# Substitutions in a minibinder against bacterial large ribosomal subunit protein bL17

Target sequence: MRNRKLGRTADHRKALLRNMATSVIQYGQIETTEMKAKEVSAVVDSLVTLAKRGDLHARRQAAAYVRNIEVDENGTTALQKLFNEIGPEYADRTGGYTRVVKTRIRRGDAAPMAIVEFVK

Starting binder sequence: SEDEAFERYQELQRLAGENGGLDALADAFFEALDEAMEEAEDDEEEFERLFSTVIERFTEVLDELLRAQQ

Structure prediction before any mutation:
């Protein structure tokens, strides 16, 4: 409404990417198509870089790509988990915080599938 | 191949991160991604192409940064 109107597919695409990135933050991994997994991997890697920086601008940038949901019983939001838990967890790793692991070919449309997950 | 390009991008990110190069690129990455989302509009194939272009662009930037440190 405040923005120029985007098509339904464009709105859905950004929402899907945000949802998938948030799920990786929440659960540590997701399975999706190989191409989406690469997209999510690149997004989450950059989110962790922002989280390690930790300033207000970094939090604002990350908020555009992380859903405002609670991810544990203490009311911690996904963004709080990213900045307060994940960023510090990866303080000693310099980059490449996620990996894409090919899994299977989806039968109906032969889509190559992969898991995107944090590197331990 | 796109698999090789993506793996190279991730390797260069790790190497550049060792030299403190990633902070400014994270902001630039999200800006480029938002532009690709807007430019592609309703065309999913165009978005996938533009995303690959973003990865190639940032791979070249990372490669240049690493070479400048030699």

All structures here are predicted, and each outcome comes from comparing computed interfaces, not from measurement.

## F to E at position 29

Changing F to E at position 29 of the binder is predicted to diminish binding greatly. F29, in helix 2, rests against the target's A42, V43 and S46, and with glutamate the binder cannot be placed reliably. These small, uncharged residues probably offer too little to repay stripping water from a carboxylate. The starting sequence remains the working design.

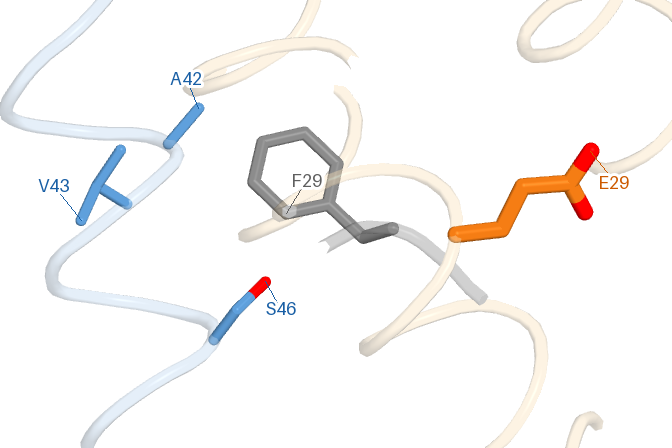
F to E at position 29, laid onto the earlier pose, with the old side chain gray, the new one orange and target residues A42, V43 and S46 blue. Here and below, any dashes link polar atoms that lie close in one sampled model; the text follows the consensus of the predictions, so the two can differ.

## R to S at position 14

With R to S at position 14, predicted binding is essentially unchanged. R14, in helix 1, lies against target G95 and makes a backbone hydrogen bond to T94, whereas serine only grazes that loop. Elsewhere, binder Q10 loses its bond to target T98, while binder F6 and F30 gain packing, which may compensate. The working design keeps arginine.

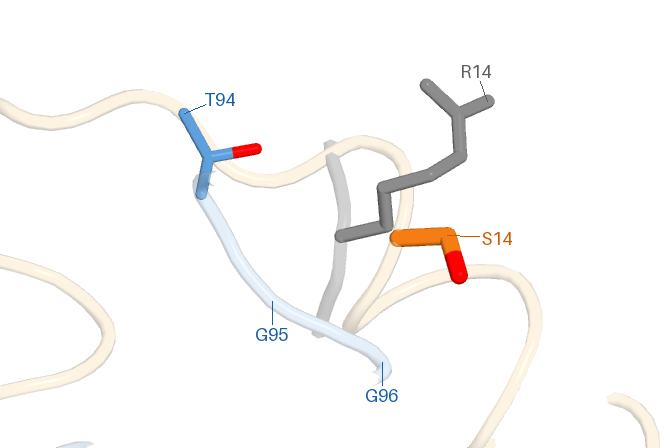
R to S at position 14, beside target T94, G95 and G96.

## M to R at position 37

A large predicted loss follows from M to R at position 37. This helix 2 methionine sits against target K14 and L17, and the variant has no dependable bound arrangement. Methionine suits leucine and the hydrocarbon stem of lysine; arginine likely brings an unwelcome positive charge to an already basic patch. M37 stays.

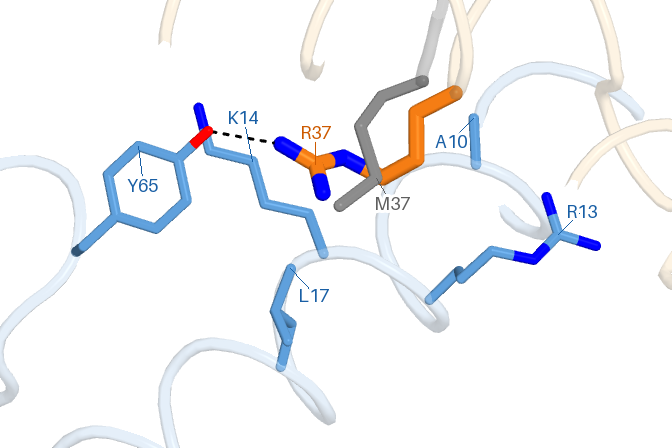
M to R at position 37, with target A10, R13, K14, L17 and Y65.

## A to V at position 26

The substitution A to V at position 26 is predicted to boost binding. Both residues contact target T49 and L50 from helix 2, but the branched valine plausibly covers more of that surface. The gain comes even though binder D23 loses a backbone hydrogen bond to target R53, binder D27 loses its salt bridge to the same arginine, and binder F29 leaves target V43. This variant becomes the working design.

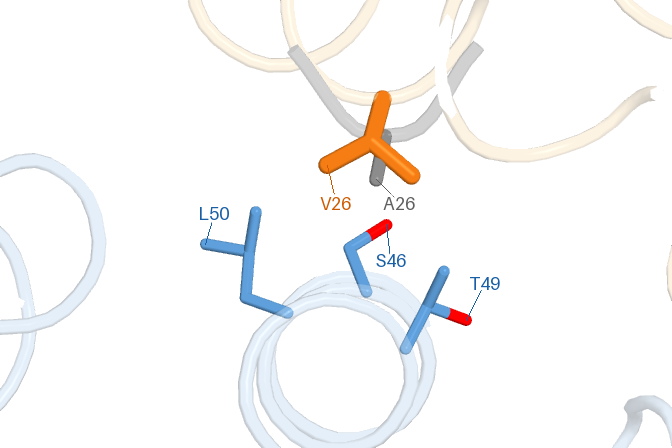
A to V at position 26, facing target S46, T49 and L50.

## E to H at position 18

Exchanging E to H at position 18 is predicted to impair binding. Either side chain reaches from helix 1 to target T94, so the contacts do not explain the difference. Giving up a negative charge near a basic target may contribute. Glutamate is retained.

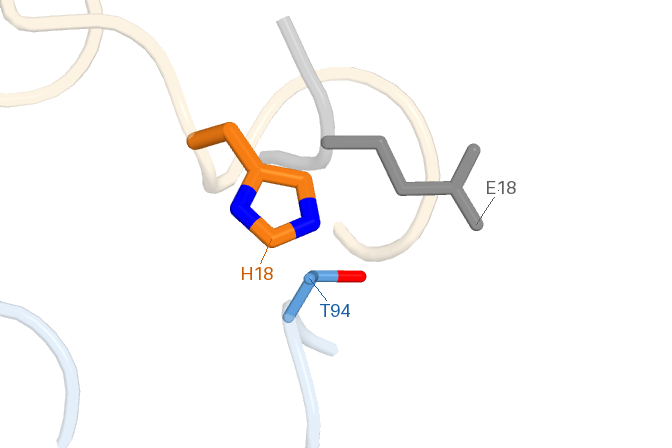
E to H at position 18, next to target T94.

## E to Y at position 38

E to Y at position 38 leaves predicted binding about level. The helix 2 glutamate touches target A10 and lies near the similarly charged D11. Tyrosine keeps the A10 contact and removes the charge, so that repulsion appears to cost little. The substitution is not carried forward.

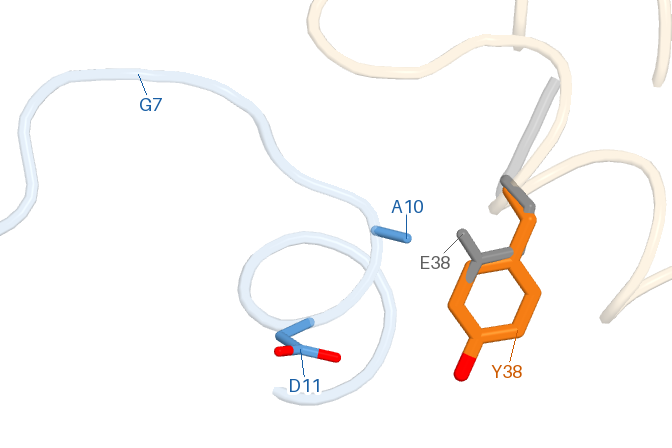
E to Y at position 38, near target G7, A10 and D11.

## Q to M at position 10

The variant with Q to M at position 10 shows a large predicted loss. In the working design, Q10 of helix 1 hydrogen bonds to target S41, D45 and the backbone of T98; with methionine, no trustworthy pose emerges. Methionine is similar in size but lacks the amide that both donates and accepts hydrogen bonds, which suggests that filling this space is not enough. Q10 is kept.

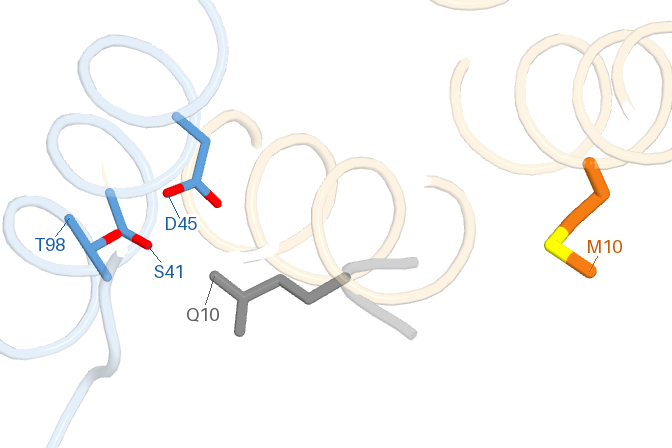
Q to M at position 10, laid onto the earlier pose, with target S41, D45 and T98.

## F to W at position 6

Binding is predicted to diminish with F to W at position 6. The helix 1 phenylalanine lies on target K38 and S41, while tryptophan lies on K38 and A42. Binder Q10 also loses its bond to target D45, and binder E38 its packing against target A10. The larger ring may nudge the binder out of its preferred fit, and phenylalanine stays.

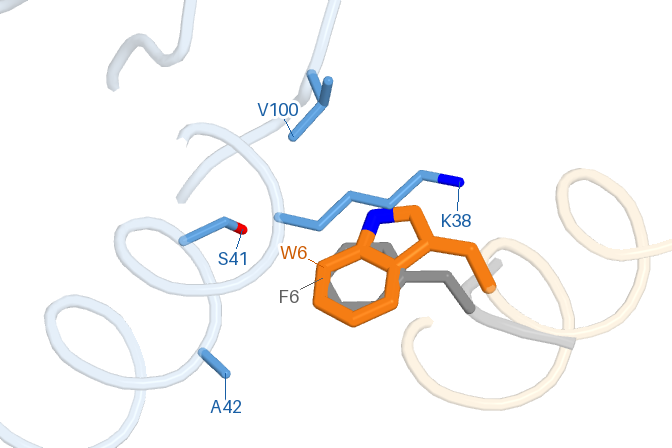
F to W at position 6, among target K38, S41, A42 and V100.

## L to A at position 22

L to A at position 22 gives a predicted gain. Leucine, in helix 2, only brushes target T49 and T94, and alanine only T49. The larger changes occur elsewhere: binder Q13 now packs against and hydrogen bonds to target D45, and binder F6 reaches target V100. Meanwhile, binder Q10, F29 and F30 lose contact with target S41, S46 and L47, respectively.

Removing bulk may let helix 1 settle more favorably, so even a residue with little direct contact can influence the fit. A22 enters the working design.

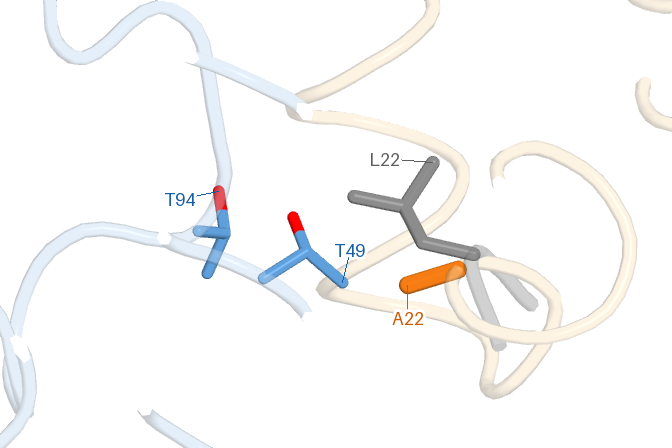
L to A at position 22, with target T49 and T94.

## Q to K at position 13

Substituting Q to K at position 13 is predicted to impair binding severely. Q13, in helix 1, hydrogen bonds to target D45 and the backbone of G96. Lysine might be expected to pair with D45, but it bonds to target S46 instead. Binder F6 and Q10 lose their contacts with target V100 and T98, and gains elsewhere do not make up for this. The amide's geometry seems to matter more than complementary charge, and Q13 remains.

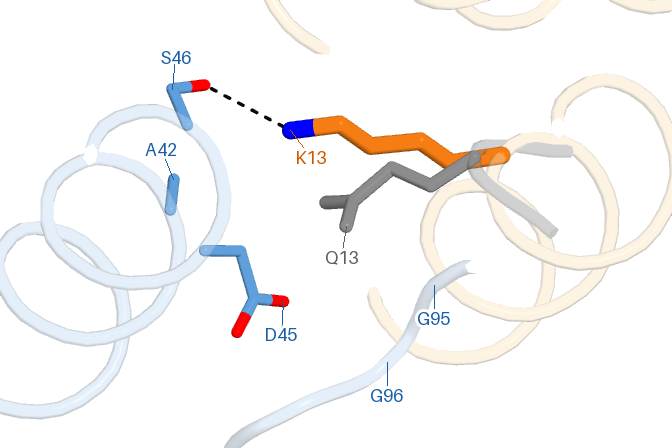
Q to K at position 13, amid target A42, D45, S46, G95 and G96.

## D to E at position 34 and L to E at position 66

Together, D to E at position 34 and L to E at position 66 are predicted to improve binding. Binder E34, in helix 2, preserves the aspartate's salt bridge to target K14 and hydrogen bond to Y65. Position 66, in helix 3, has no persistent target contact in either form. Longer reach at 34 could help, as could added negative charge at 66, but neither is tested alone. Both are carried forward.

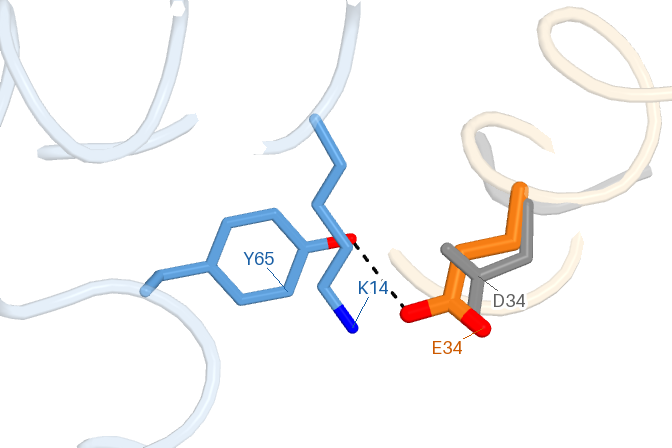
D to E at position 34, with target K14 and Y65.

## E to R at position 38 and D to L at position 43

Pairing E to R at position 38 with D to L at position 43 produces a large predicted loss. Position 38 skims target A10 before and after. In the binder's loop, D43 lightly touches target R13, whereas leucine lies against target E39. Some packing is gained elsewhere, but binder Q10 loses its bond to target D45, and binder Q13 its bond to target G96.

Both substitutions make the binder less negative, which may suit this basic target poorly, though their effects cannot be separated. Neither is adopted.

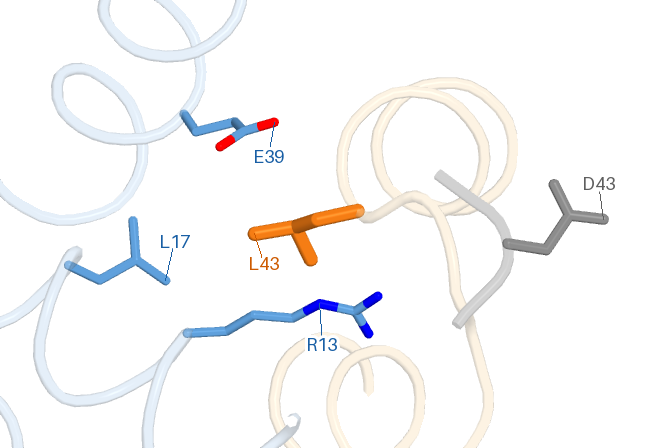
D to L at position 43, with the old binder laid onto the new pose near target R13, L17 and E39.

## V to I at position 54

Predicted binding holds steady with V to I at position 54. Neither residue makes lasting contact with the target from helix 3, and the extra carbon seems easily accommodated, although binder F6 no longer touches target V100. The working design keeps valine.

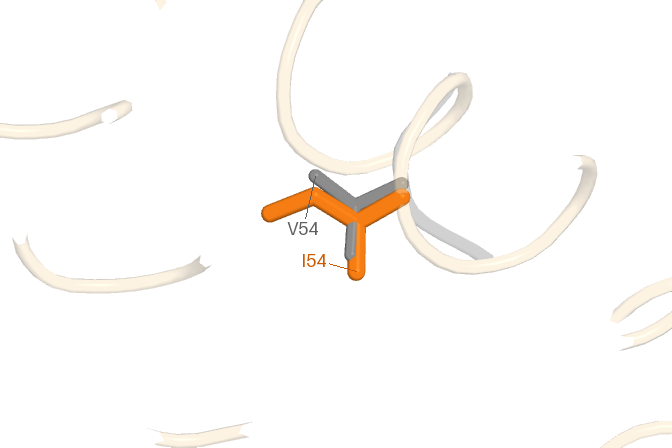
V to I at position 54, with no target residue close enough to be drawn.

## V to N at position 26

V to N at position 26 brings a predicted loss. Valine now covers target S46, T49 and L50. Asparagine adds hydrogen bonds to S46 but gives up L50, which binder F30 picks up, and binder Q13 loses its bond to target D45. Taken with the alanine comparison, this suggests that nonpolar coverage is worth more here than new hydrogen bonds. V26 stays.

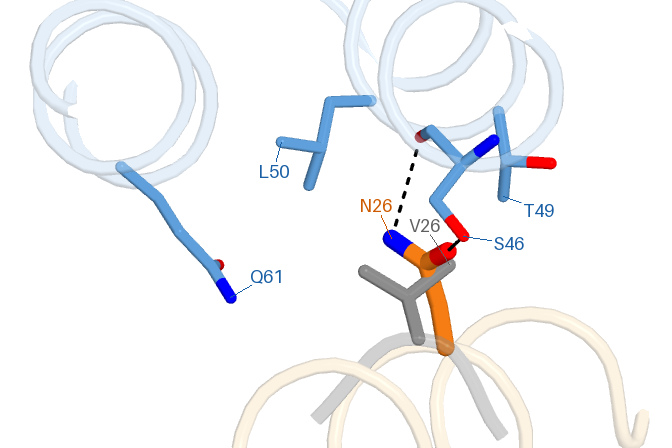
V to N at position 26, against target S46, T49, L50 and Q61.

## E to Y at position 38 in the current working design

Made in this later background, E to Y at position 38 is again neutral for predicted binding. Glutamate now makes only glancing contact with target A10, and tyrosine rests on it more fully. That extra packing apparently adds little, and the variant is set aside.

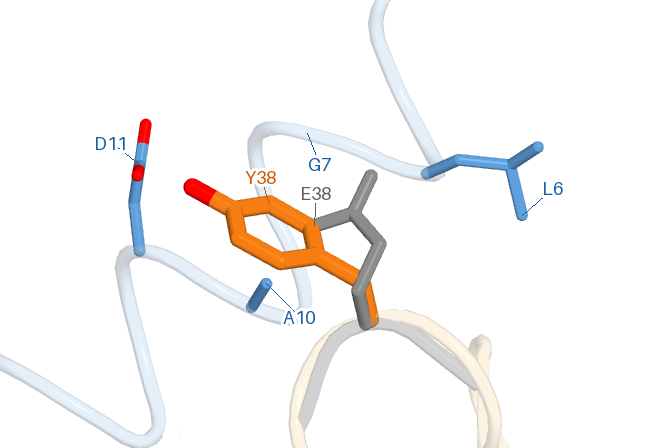
E to Y at position 38, alongside target L6, G7, A10 and D11.

## D to S at position 27 and E to Q at position 38

Combining D to S at position 27 with E to Q at position 38 makes no appreciable difference to predicted binding. D27, in helix 2, hydrogen bonds to target Q61, which serine scarcely reaches. Glutamine at 38 grazes target A10 as glutamate does. Unless the effects cancel, neither acidic group seems essential. The working design is unchanged.

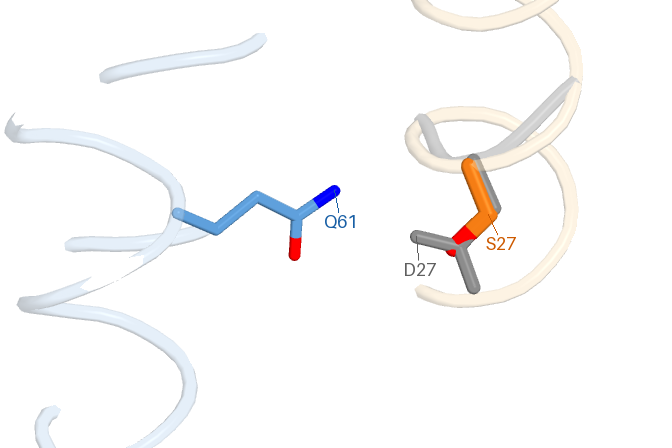
D to S at position 27, beside target Q61.

## E to D at position 38

For E to D at position 38, binding is predicted to stay much the same. The shorter side chain keeps the charge but loses the faint contact with target A10. As with tyrosine, this fits a peripheral position that contributes little. Glutamate remains.

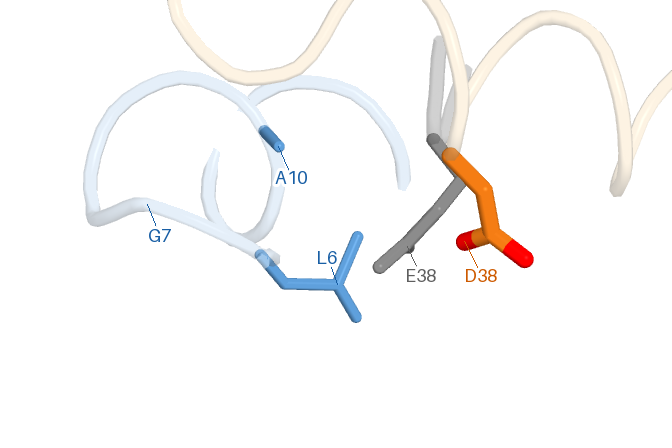
E to D at position 38, with target L6, G7 and A10.

## F to K at position 47

The change of F to K at position 47 is predicted to diminish binding sharply. F47, in helix 3, lies against target R13 and E39, and the lysine variant cannot be positioned with confidence. Although both partners are charged, their hydrocarbon stems can support an aromatic ring. Lysine probably loses that broad contact and may be repelled by R13. F47 is retained.

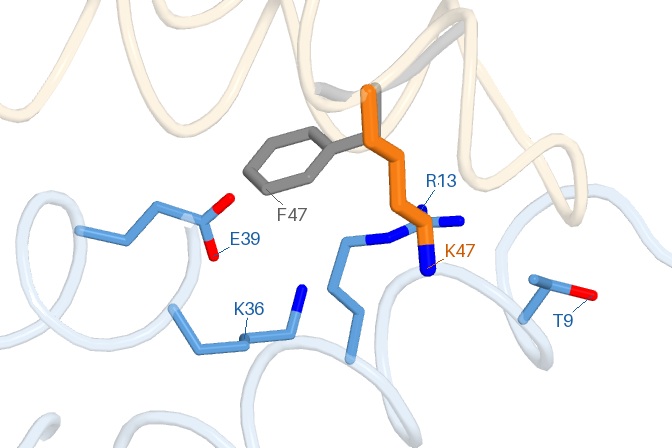
F to K at position 47, laid onto the earlier pose, with target T9, R13, K36 and E39.

## D to A at position 23

D to A at position 23 causes a large predicted loss. The helix 2 aspartate packs against target R53 and forms a salt bridge with it, while alanine hardly reaches it. Binder Q13 also loses its hydrogen bonds to target D45 and G96, though binder E34 gains packing on target K14. The salt bridge may help hold the neighboring helix 1 contacts in register. D23 is kept.

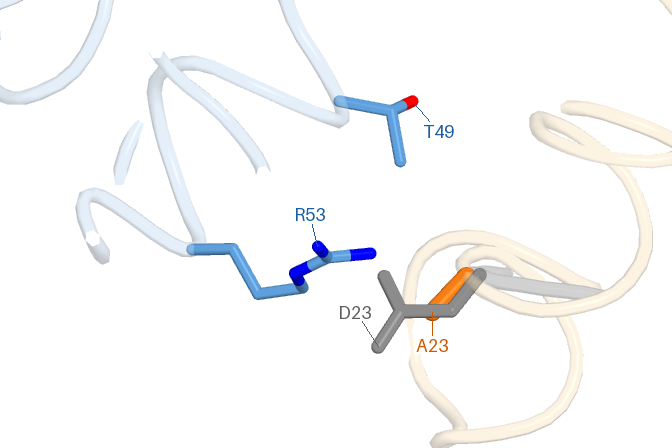
D to A at position 23, near target T49 and R53.

## The resulting design

The best design overall carries L to A at position 22, A to V at position 26, D to E at position 34 and L to E at position 66. It shows a large predicted gain over the start, and its interface is modelled with confidence.

Final binder sequence: SEDEAFERYQELQRLAGENGGADALVDAFFEALEEAMEEAEDDEEEFERLFSTVIERFTEVLDELERAQQ

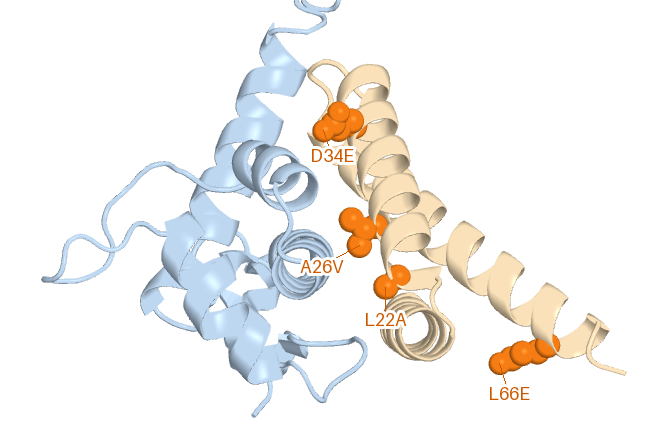
The whole final complex, with the target pale blue, the binder pale orange and side chains that differ from the start as orange spheres.

## What bL17 wants from a binder

The predictions favor nonpolar side chains against the target's helices: binder F29 on target A42 and V43, binder M37 on target R13 and K14, and binder F47 on target R13 and E39. Size matters too. Valine is preferred to alanine or asparagine at 26, phenylalanine to tryptophan at 6, and alanine to leucine at 22.

They also favor specific polar partners. Glutamines at binder positions 10 and 13 supply amides for target D45 and the backbone of T98 and G96, and aspartate at 23 pairs with target R53. An acidic residue at 34 meets target K14 and Y65, with glutamate tested only alongside binder E66. Glutamate is also preferred to histidine at 18.

Binder positions 14, 27, 38 and 54 appear more tolerant, although arginine at 38 combined with leucine at 43 is strongly disfavored. The predictions argue against putting charges into the nonpolar positions 29, 37 and 47, replacing the amides at 10 and 13, or removing the acid at 23.